Scientist: What is the target, and where does the binder sit?

Colleague: It is a tRNA-specific adenosine deaminase from Planctomycetota, possibly just one domain. A 72-residue minibinder lies against a helix bearing aromatic and charged side chains, and the neighboring loops. The structures and binding effects here are a model's predictions, plausible but unmeasured.

Scientist: The target sequence is MIRESFDSEFDEGDYSEDEMTGGLSGKEGISFEYSDGDFSGGDIPGHELIDWDQMFMRRALTLAQQARQEDEVPVGAVVTFGNRVVGAGWNQRESLQDPTAHAEMIAITQAAAALSSWRLEKCTLYVTLEPCPMCAGAVLQARVPRVVFGASDPKGGAVTTLYRMLDDPRFNHRSDVTSGVLADQCGAILSQFFQEKRRQGKK

The starting binder is MDEERYKEIKEKMKELVKKLVASGKKYTFQELFEILYEHIMDEGYGDMDMDDMIKLIEKHIRYFVKLAKQQQ

Folding the sequences together gives this model.
Amino acid sequence: MIRESFDSEFDEGDYSEDEMTGGLSGKEGISFEYSDGDFSGGDIPGHELIDWDQMFMRRALTLAQQARQEDEVPVGAVVTFGNRVVGAGWNQRESLQDPTAHAEMIAITQAAAALSSWRLEKCTLYVTLEPCPMCAGAVLQARVPRVVFGASDPKGGAVTTLYRMLDDPRFNHRSDVTSGVLADQCGAILSQFFQEKRRQGKK
Amino acid sequence: MDEERYKEIKEKMKELVKKLVASGKKYTFQELFEILYEHIMDEGYGDMDMDDMIKLIEKHIRYFVKLAKQQQ
Repeated sequence: MIRESFDSEFDEGDYSEDEMTGGLSGKEGISFEYSDGDFSGGDIPGHELIDWDQMFMRRALTLAQQARQEDEVPVGAVVTFGNRVVGAGWNQRESLQDPTAHAEMIAITQAAAALSSWRLEKCTLYVTLEPCPMCAGAVLQARVPRVVFGASDPKGGAVTTLYRMLDDPRFNHRSDVTSGVLADQCGAILSQFFQEKRRQGKK
Repeated sequence: MDEERYKEIKEKMKELVKKLVASGKKYTFQELFEILYEHIMDEGYGDMDMDDMIKLIEKHIRYFVKLAKQQQ
């Protein structure tokens, strides 16, 4: 009876703006959790509190797991234009027998095709492992303005470890860099993969 | 986006929200937002205006909260 009179009405369009009026503040909406009855009621946080970098790195991690399932080094990458994914890839060096088939190369190529442009000037590259010199060079060639990576690569990283190719003023392009996004998860999938290969390597 | 395509994605979003509520699982705002964003992309509506997409997602998060309270 009371439930029917209040909640059964046709509410789709009627509630959209009133529930989001000015009550949000950036700080109060750090996080909320919903379960049956836990929420005390009130406005939800606004979309401005979304951590887009974690969101897109989580997508890249899903692609890294695809690589792992195919017995490839588990690296995944996405390219975004604004907040829209326009390219995605995972490491395919073994399946394609192509030494350049890195996750970043595949994602960049897809993004260029999707945008009909070799210039990716409004894009961000998200990749689970620090780019190698080849992929950092591809970033420079594509004019990618921002790169976000998860785990550092002490053996081949060309952004913050062995080289700093994306902020070297001698190149005609530089990228803003954010490192460490979901770094523990990005590192763990690699460590687990190489541990498993060592266990299998007694051939 | 034409009115019929918009009505289609709205219905798909409502059905997804009902499934999420029925699962009884707890979600953060970030998690719900990501699930709904991915659903729009997977269903082929990634050409939607970003402001409209965000409004659609937030509307359906409010719908989630409403339905979750009703299951009390």

Each mutant is built on the incumbent, the best design so far, and compared with it. What happens with glutamate in place of the binder's loop residue Lys26, plus aspartate in place of Glu34 in helix 2?

Colleague: Computed binding goes down sharply, and the binder cannot be placed reliably. Originally, Lys26 rests against the target's Tyr34 and Ser35, while Glu34 touches target Met55 and forms a salt bridge with Arg58. The shorter aspartate may not reach that arginine, but the charge reversal at 26 could also be responsible.

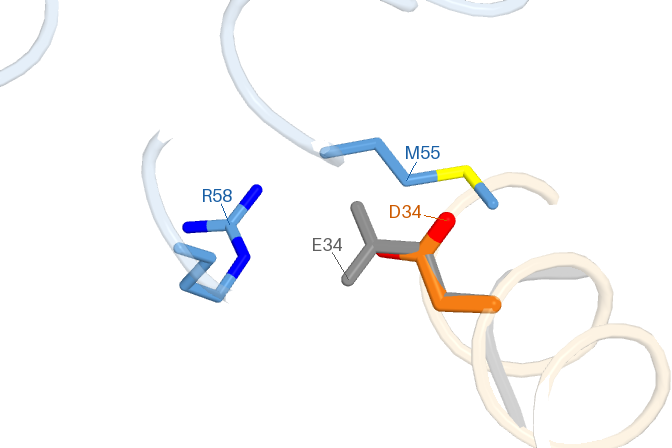
Aspartate in place of Glu34, overlaid on the earlier pose near Met55 and Arg58, with the old side chain gray, the new one orange and target residues blue. In every panel, a dashed line is a polar contact in that particular model; only those that persist from model to model count as bonds in the text.

Scientist: What about isoleucine in place of both Glu34 and, in helix 3, Lys66?

Colleague: This is expected to be a much weaker binder, again with no trustworthy pose. Lys66 has no stable target contact, whereas isoleucine at 34 cannot pair with the target's Arg58. Both mutants implicate Glu34, though neither isolates it.

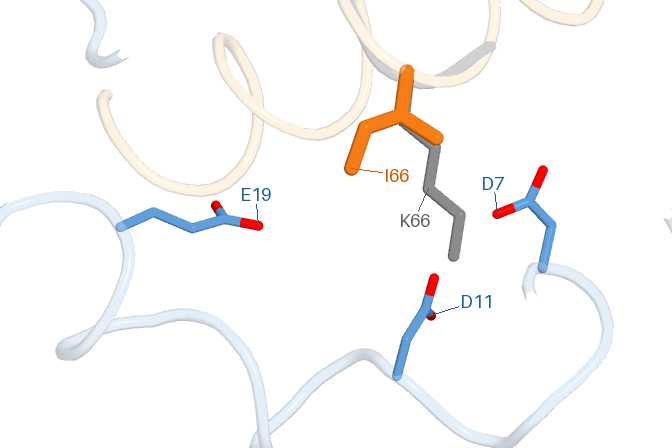
Isoleucine in place of Lys66, overlaid on the earlier pose, with target Asp7, Asp11 and Glu19.

Scientist: And tyrosine in place of Ile54, in helix 3?

Colleague: Predicted affinity rises greatly, making this the incumbent. Isoleucine touches only the target's His47. Tyrosine keeps that contact, reaches target Trp52 and hydrogen-bonds to Asn83, so a larger ring with a polar tip seems to suit this partly aromatic, partly polar spot. The pose also shifts, bringing binder Tyr37 against target Val85.

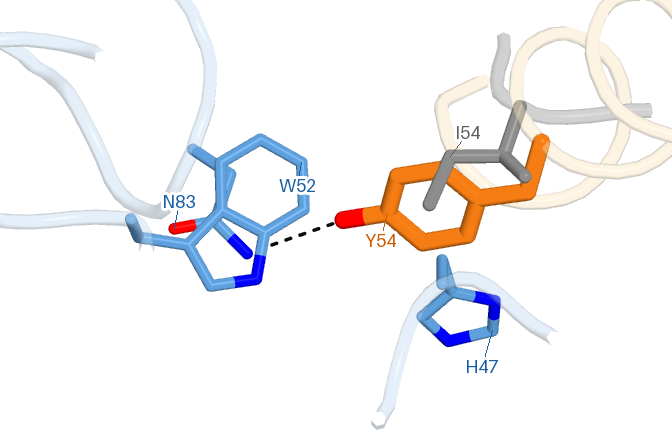
Tyrosine in place of Ile54, with target His47, Trp52 and Asn83.

Scientist: How about leucine in place of Tyr37 in helix 2, with phenylalanine in place of Leu56 in helix 3?

Colleague: The pair is predicted to diminish binding severely, leaving the pose uncertain. Tyr37 nestles against the target's Trp52, Met55, Phe56 and Val85, and hydrogen-bonds to the backbone of Asn83 and Val85. Leucine has neither ring nor hydroxyl. Leu56 makes no lasting target contact, but a bulkier residue there might disturb the binder itself.

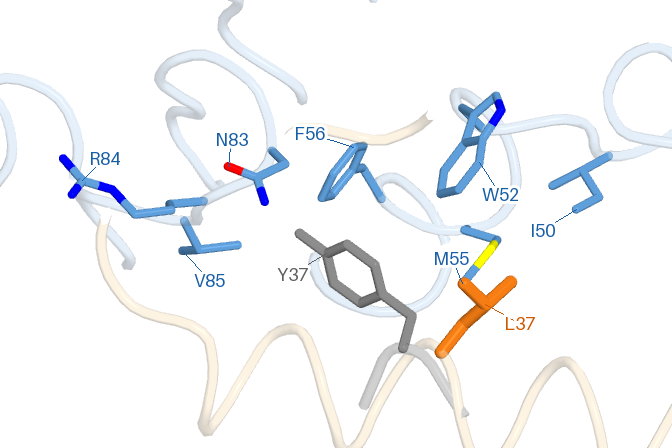
Leucine in place of Tyr37, with target residues including Trp52, Met55, Phe56, Asn83 and Val85.

Scientist: Suppose helix 2 gets phenylalanine in place of both Glu38 and Met41?

Colleague: Computed binding goes up, and this becomes the incumbent, retaining Tyr54. Glu38 has a salt bridge with the target's Arg59. Phe38 gives that up but lies against target Met55, Phe56 and Arg59, while Phe41 touches target Val85 as the methionine does. Covering more hydrophobic surface plausibly outweighs the lost charge pair, although the pose moves and neither mutation can be credited alone.

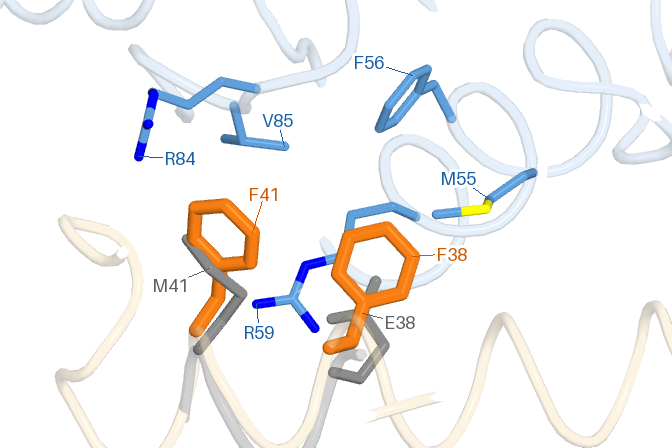
Phenylalanine in place of Glu38 and Met41, with target Met55, Phe56, Arg59, Arg84 and Val85.

Scientist: What of leucine in place of the loop residue Gly46, together with alanine in place of Tyr54?

Colleague: Predicted affinity falls, so the incumbent stays. Position 46 keeps its backbone hydrogen bond to the target's Arg84. Alanine still touches target His47 but loses Trp52 and Asn83, just what tyrosine adds over isoleucine. That makes it the likelier cause, though the pose shifts and replacing a flexible glycine may contribute.

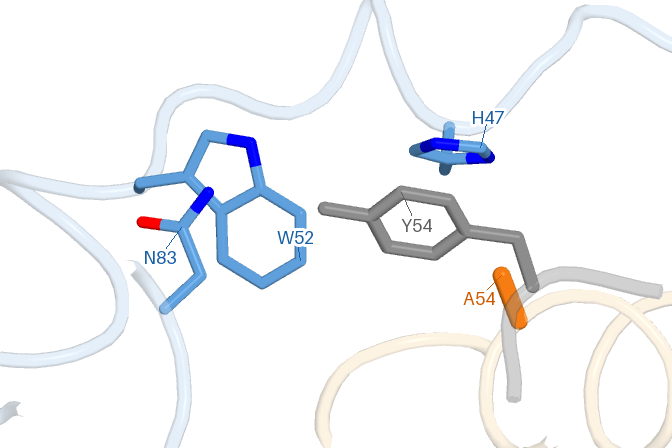
Alanine in place of Tyr54, with target His47, Trp52 and Asn83.

Scientist: And aspartate in place of Glu58, in helix 3?

Colleague: Computed binding is essentially unchanged, and the mutation is not kept. Glu58 leans on the target's Ile44, which the shorter aspartate only grazes in a shifted pose. That contact apparently contributes little.

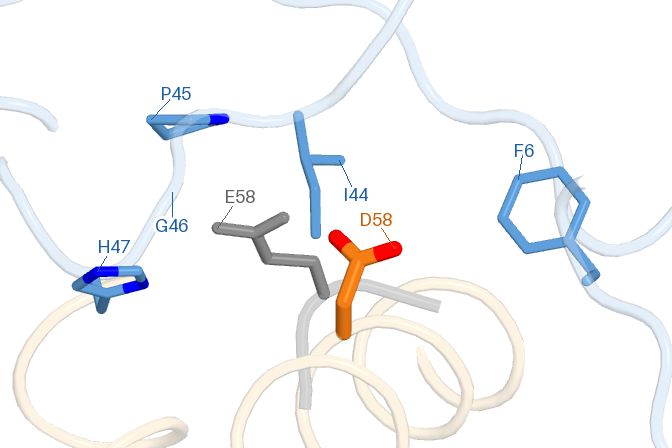
Aspartate in place of Glu58, with target Ile44, Pro45, Gly46 and His47.

Scientist: Does phenylalanine in place of Tyr27, in the loop before helix 2, change anything?

Colleague: Predicted affinity holds steady, and Tyr27 stays. The tyrosine merely brushes the target's Tyr34 and Ser35, and phenylalanine brushes target Ser31 instead. The hydroxyl seems dispensable at this edge.

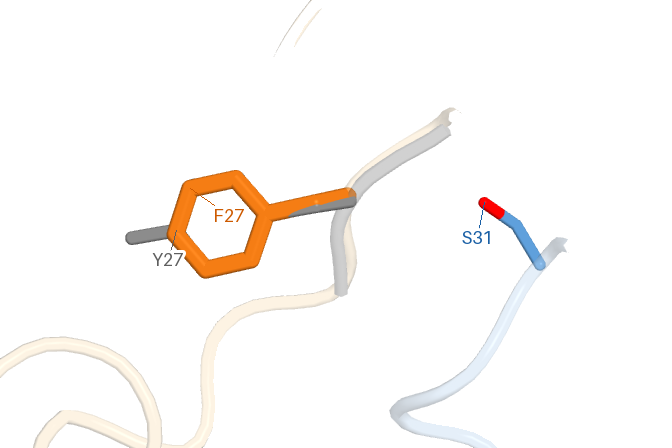
Phenylalanine in place of Tyr27, with the old binder overlaid on the new pose beside target Ser31.

Scientist: What does leucine in place of Tyr37 do by itself?

Colleague: It is expected to make a weaker binder and is dropped. Leucine still meets the target's Trp52 and Met55, but loses Phe56, Val85 and the hydrogen bonds to the target backbone. Hydrophobicity alone seems insufficient here. The drop is milder than with the earlier pair, but the incumbent has changed too, so we cannot pin the difference on position 56.

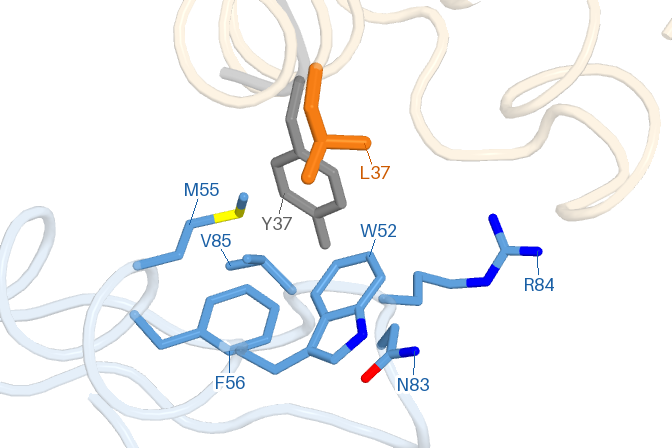
Leucine in place of Tyr37, with target Trp52, Met55, Phe56, Asn83, Arg84 and Val85.

Scientist: How does phenylalanine in place of His60, in helix 3, fare?

Colleague: Computed binding stays about level, so the incumbent stands. His60 touches the target's Phe10 and Tyr15, hydrogen-bonding to the latter. Phenylalanine retains only Phe10 as the pose adjusts, suggesting that the bond to Tyr15 is not essential.

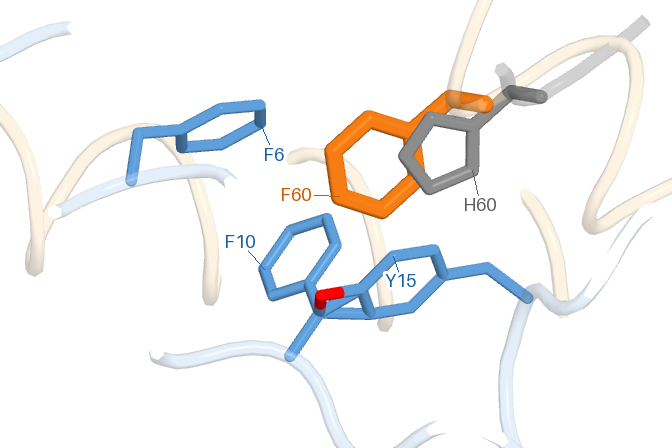
Phenylalanine in place of His60, with target Phe6, Phe10 and Tyr15.

Scientist: In the same helix, what about asparagine in place of Leu56 and lysine in place of Glu58?

Colleague: They are predicted neither to boost nor to diminish binding, and neither is retained. Position 56 still has no regular partner. Lys58 keeps the contact with the target's Ile44 and adds a hydrogen bond to its backbone. Meanwhile the pose shifts and binder Lys10 loses its salt bridge with target Asp14, so gains and losses may cancel.

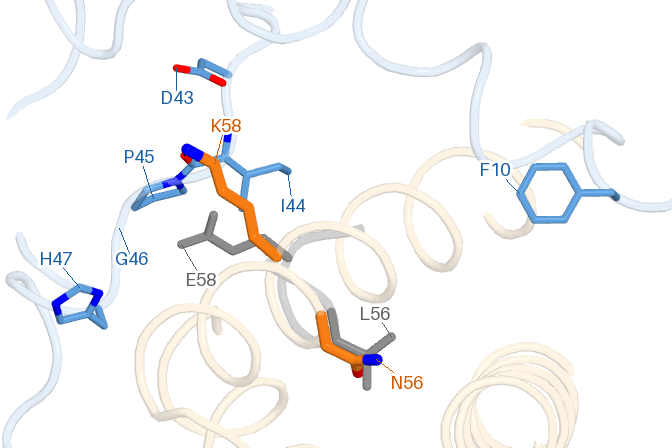
Lysine in place of Glu58 and asparagine in place of Leu56, with target Phe10 and the loop from Asp43 to His47.

Scientist: And glutamate in place of Leu32, in helix 2?

Colleague: Predicted affinity hardly moves, and the leucine remains. Neither side chain engages the target consistently, which probably explains why the added charge goes unnoticed.

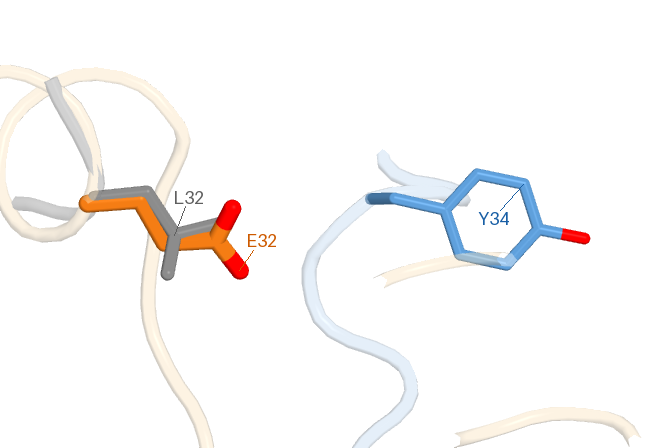
Glutamate in place of Leu32, with target Tyr34.

Scientist: What follows from histidine in place of Lys10 in helix 1, with isoleucine in place of Leu56?

Colleague: This is expected to be an equally strong binder, and the incumbent is kept. Lys10 touches the target's Phe10, hydrogen-bonds to the backbone of Glu9 and pairs with Asp14. Histidine loses all that and only skims target Tyr15, while position 56 stays disengaged. The contacts do not explain the tie, though the shifted pose may compensate.

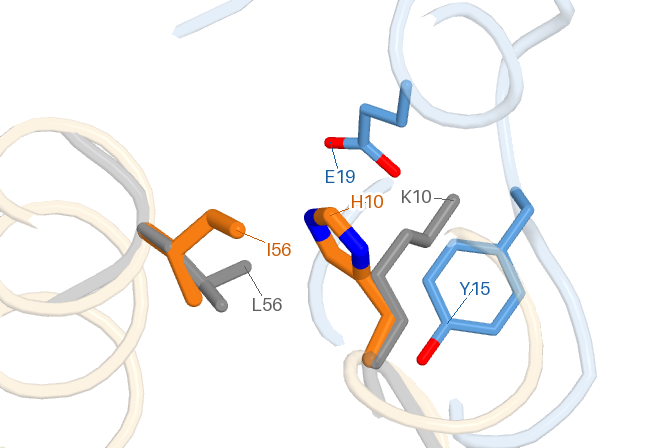
Histidine in place of Lys10 and isoleucine in place of Leu56, with the old binder overlaid on the new pose near target Tyr15 and Glu19.

Scientist: How about tyrosine in place of Phe29 in helix 2, and methionine in place of Ile61 in helix 3?

Colleague: Computed binding is much the same, so neither carries forward. Phe29 lies on the target's Pro45, Gly46 and Ile50. Tyrosine lies on Ile44, Pro45 and Ile50, adding hydrogen bonds to the target backbone at Pro45 and Gly46. Methionine, however, loosens the contact that Ile61 makes with target Ile44, perhaps offsetting any benefit.

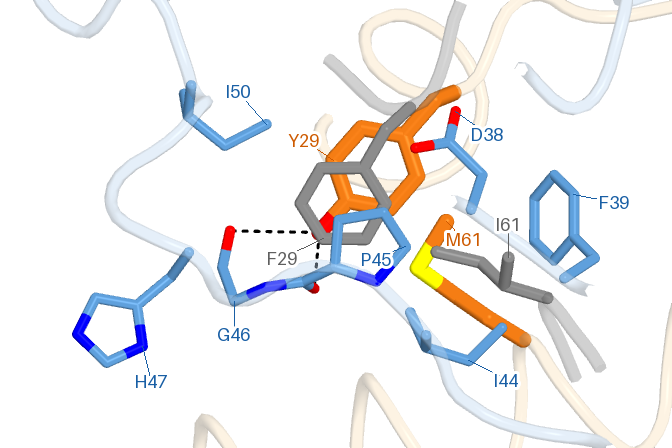
Tyrosine in place of Phe29 and methionine in place of Ile61, with target residues including Ile44, Pro45, Gly46 and Ile50.

Scientist: And threonine in place of Ser23, in helix 1?

Colleague: Predicted affinity shows no real change, and serine stays. Neither residue has a steady target partner, so the extra methyl group presumably has nothing there to engage.

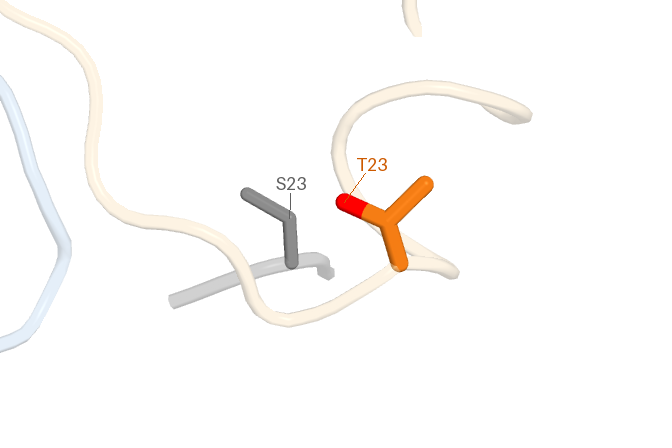
Threonine in place of Ser23, with no target residue close enough to show.

Scientist: Which design comes out best overall?

Colleague: The one with tyrosine in place of Ile54 and phenylalanine in place of Glu38 and Met41. It has a confidently modelled interface and is expected to be a far stronger binder than the start.

Its sequence is MDEERYKEIKEKMKELVKKLVASGKKYTFQELFEILYFHIFDEGYGDMDMDDMYKLIEKHIRYFVKLAKQQQ

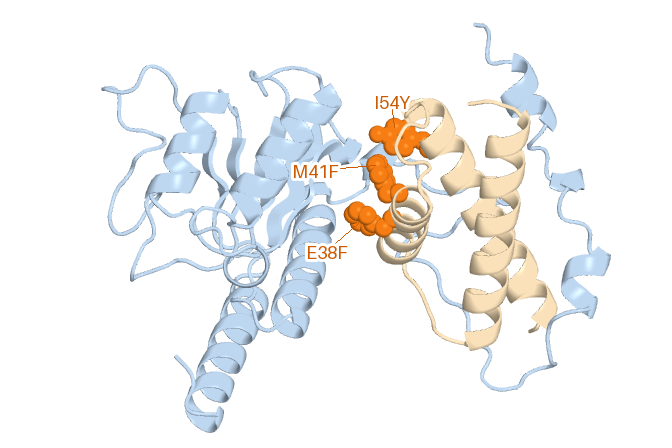
The final complex, with the target pale blue, the binder pale orange and the side chains that differ from the start as orange spheres.

Scientist: So what does this target want from a binder?

Colleague: The predictions favor aromatic side chains around the target's Trp52, Met55, Phe56 and Val85. Tyrosine suits binder positions 37 and 54, where it combines packing with hydrogen bonds at target Asn83, and phenylalanines at 38 and 41 are favored as a pair. Glutamate at 34, facing target Arg58, looks worth keeping, though that evidence comes only from double mutants. The predictions argue against smaller aliphatic residues at 37 or 54, and suggest caution with a negative charge at 26. Binder positions 23, 27, 32, 58 and 60 tolerate the substitutions tried, but offer no computed gain.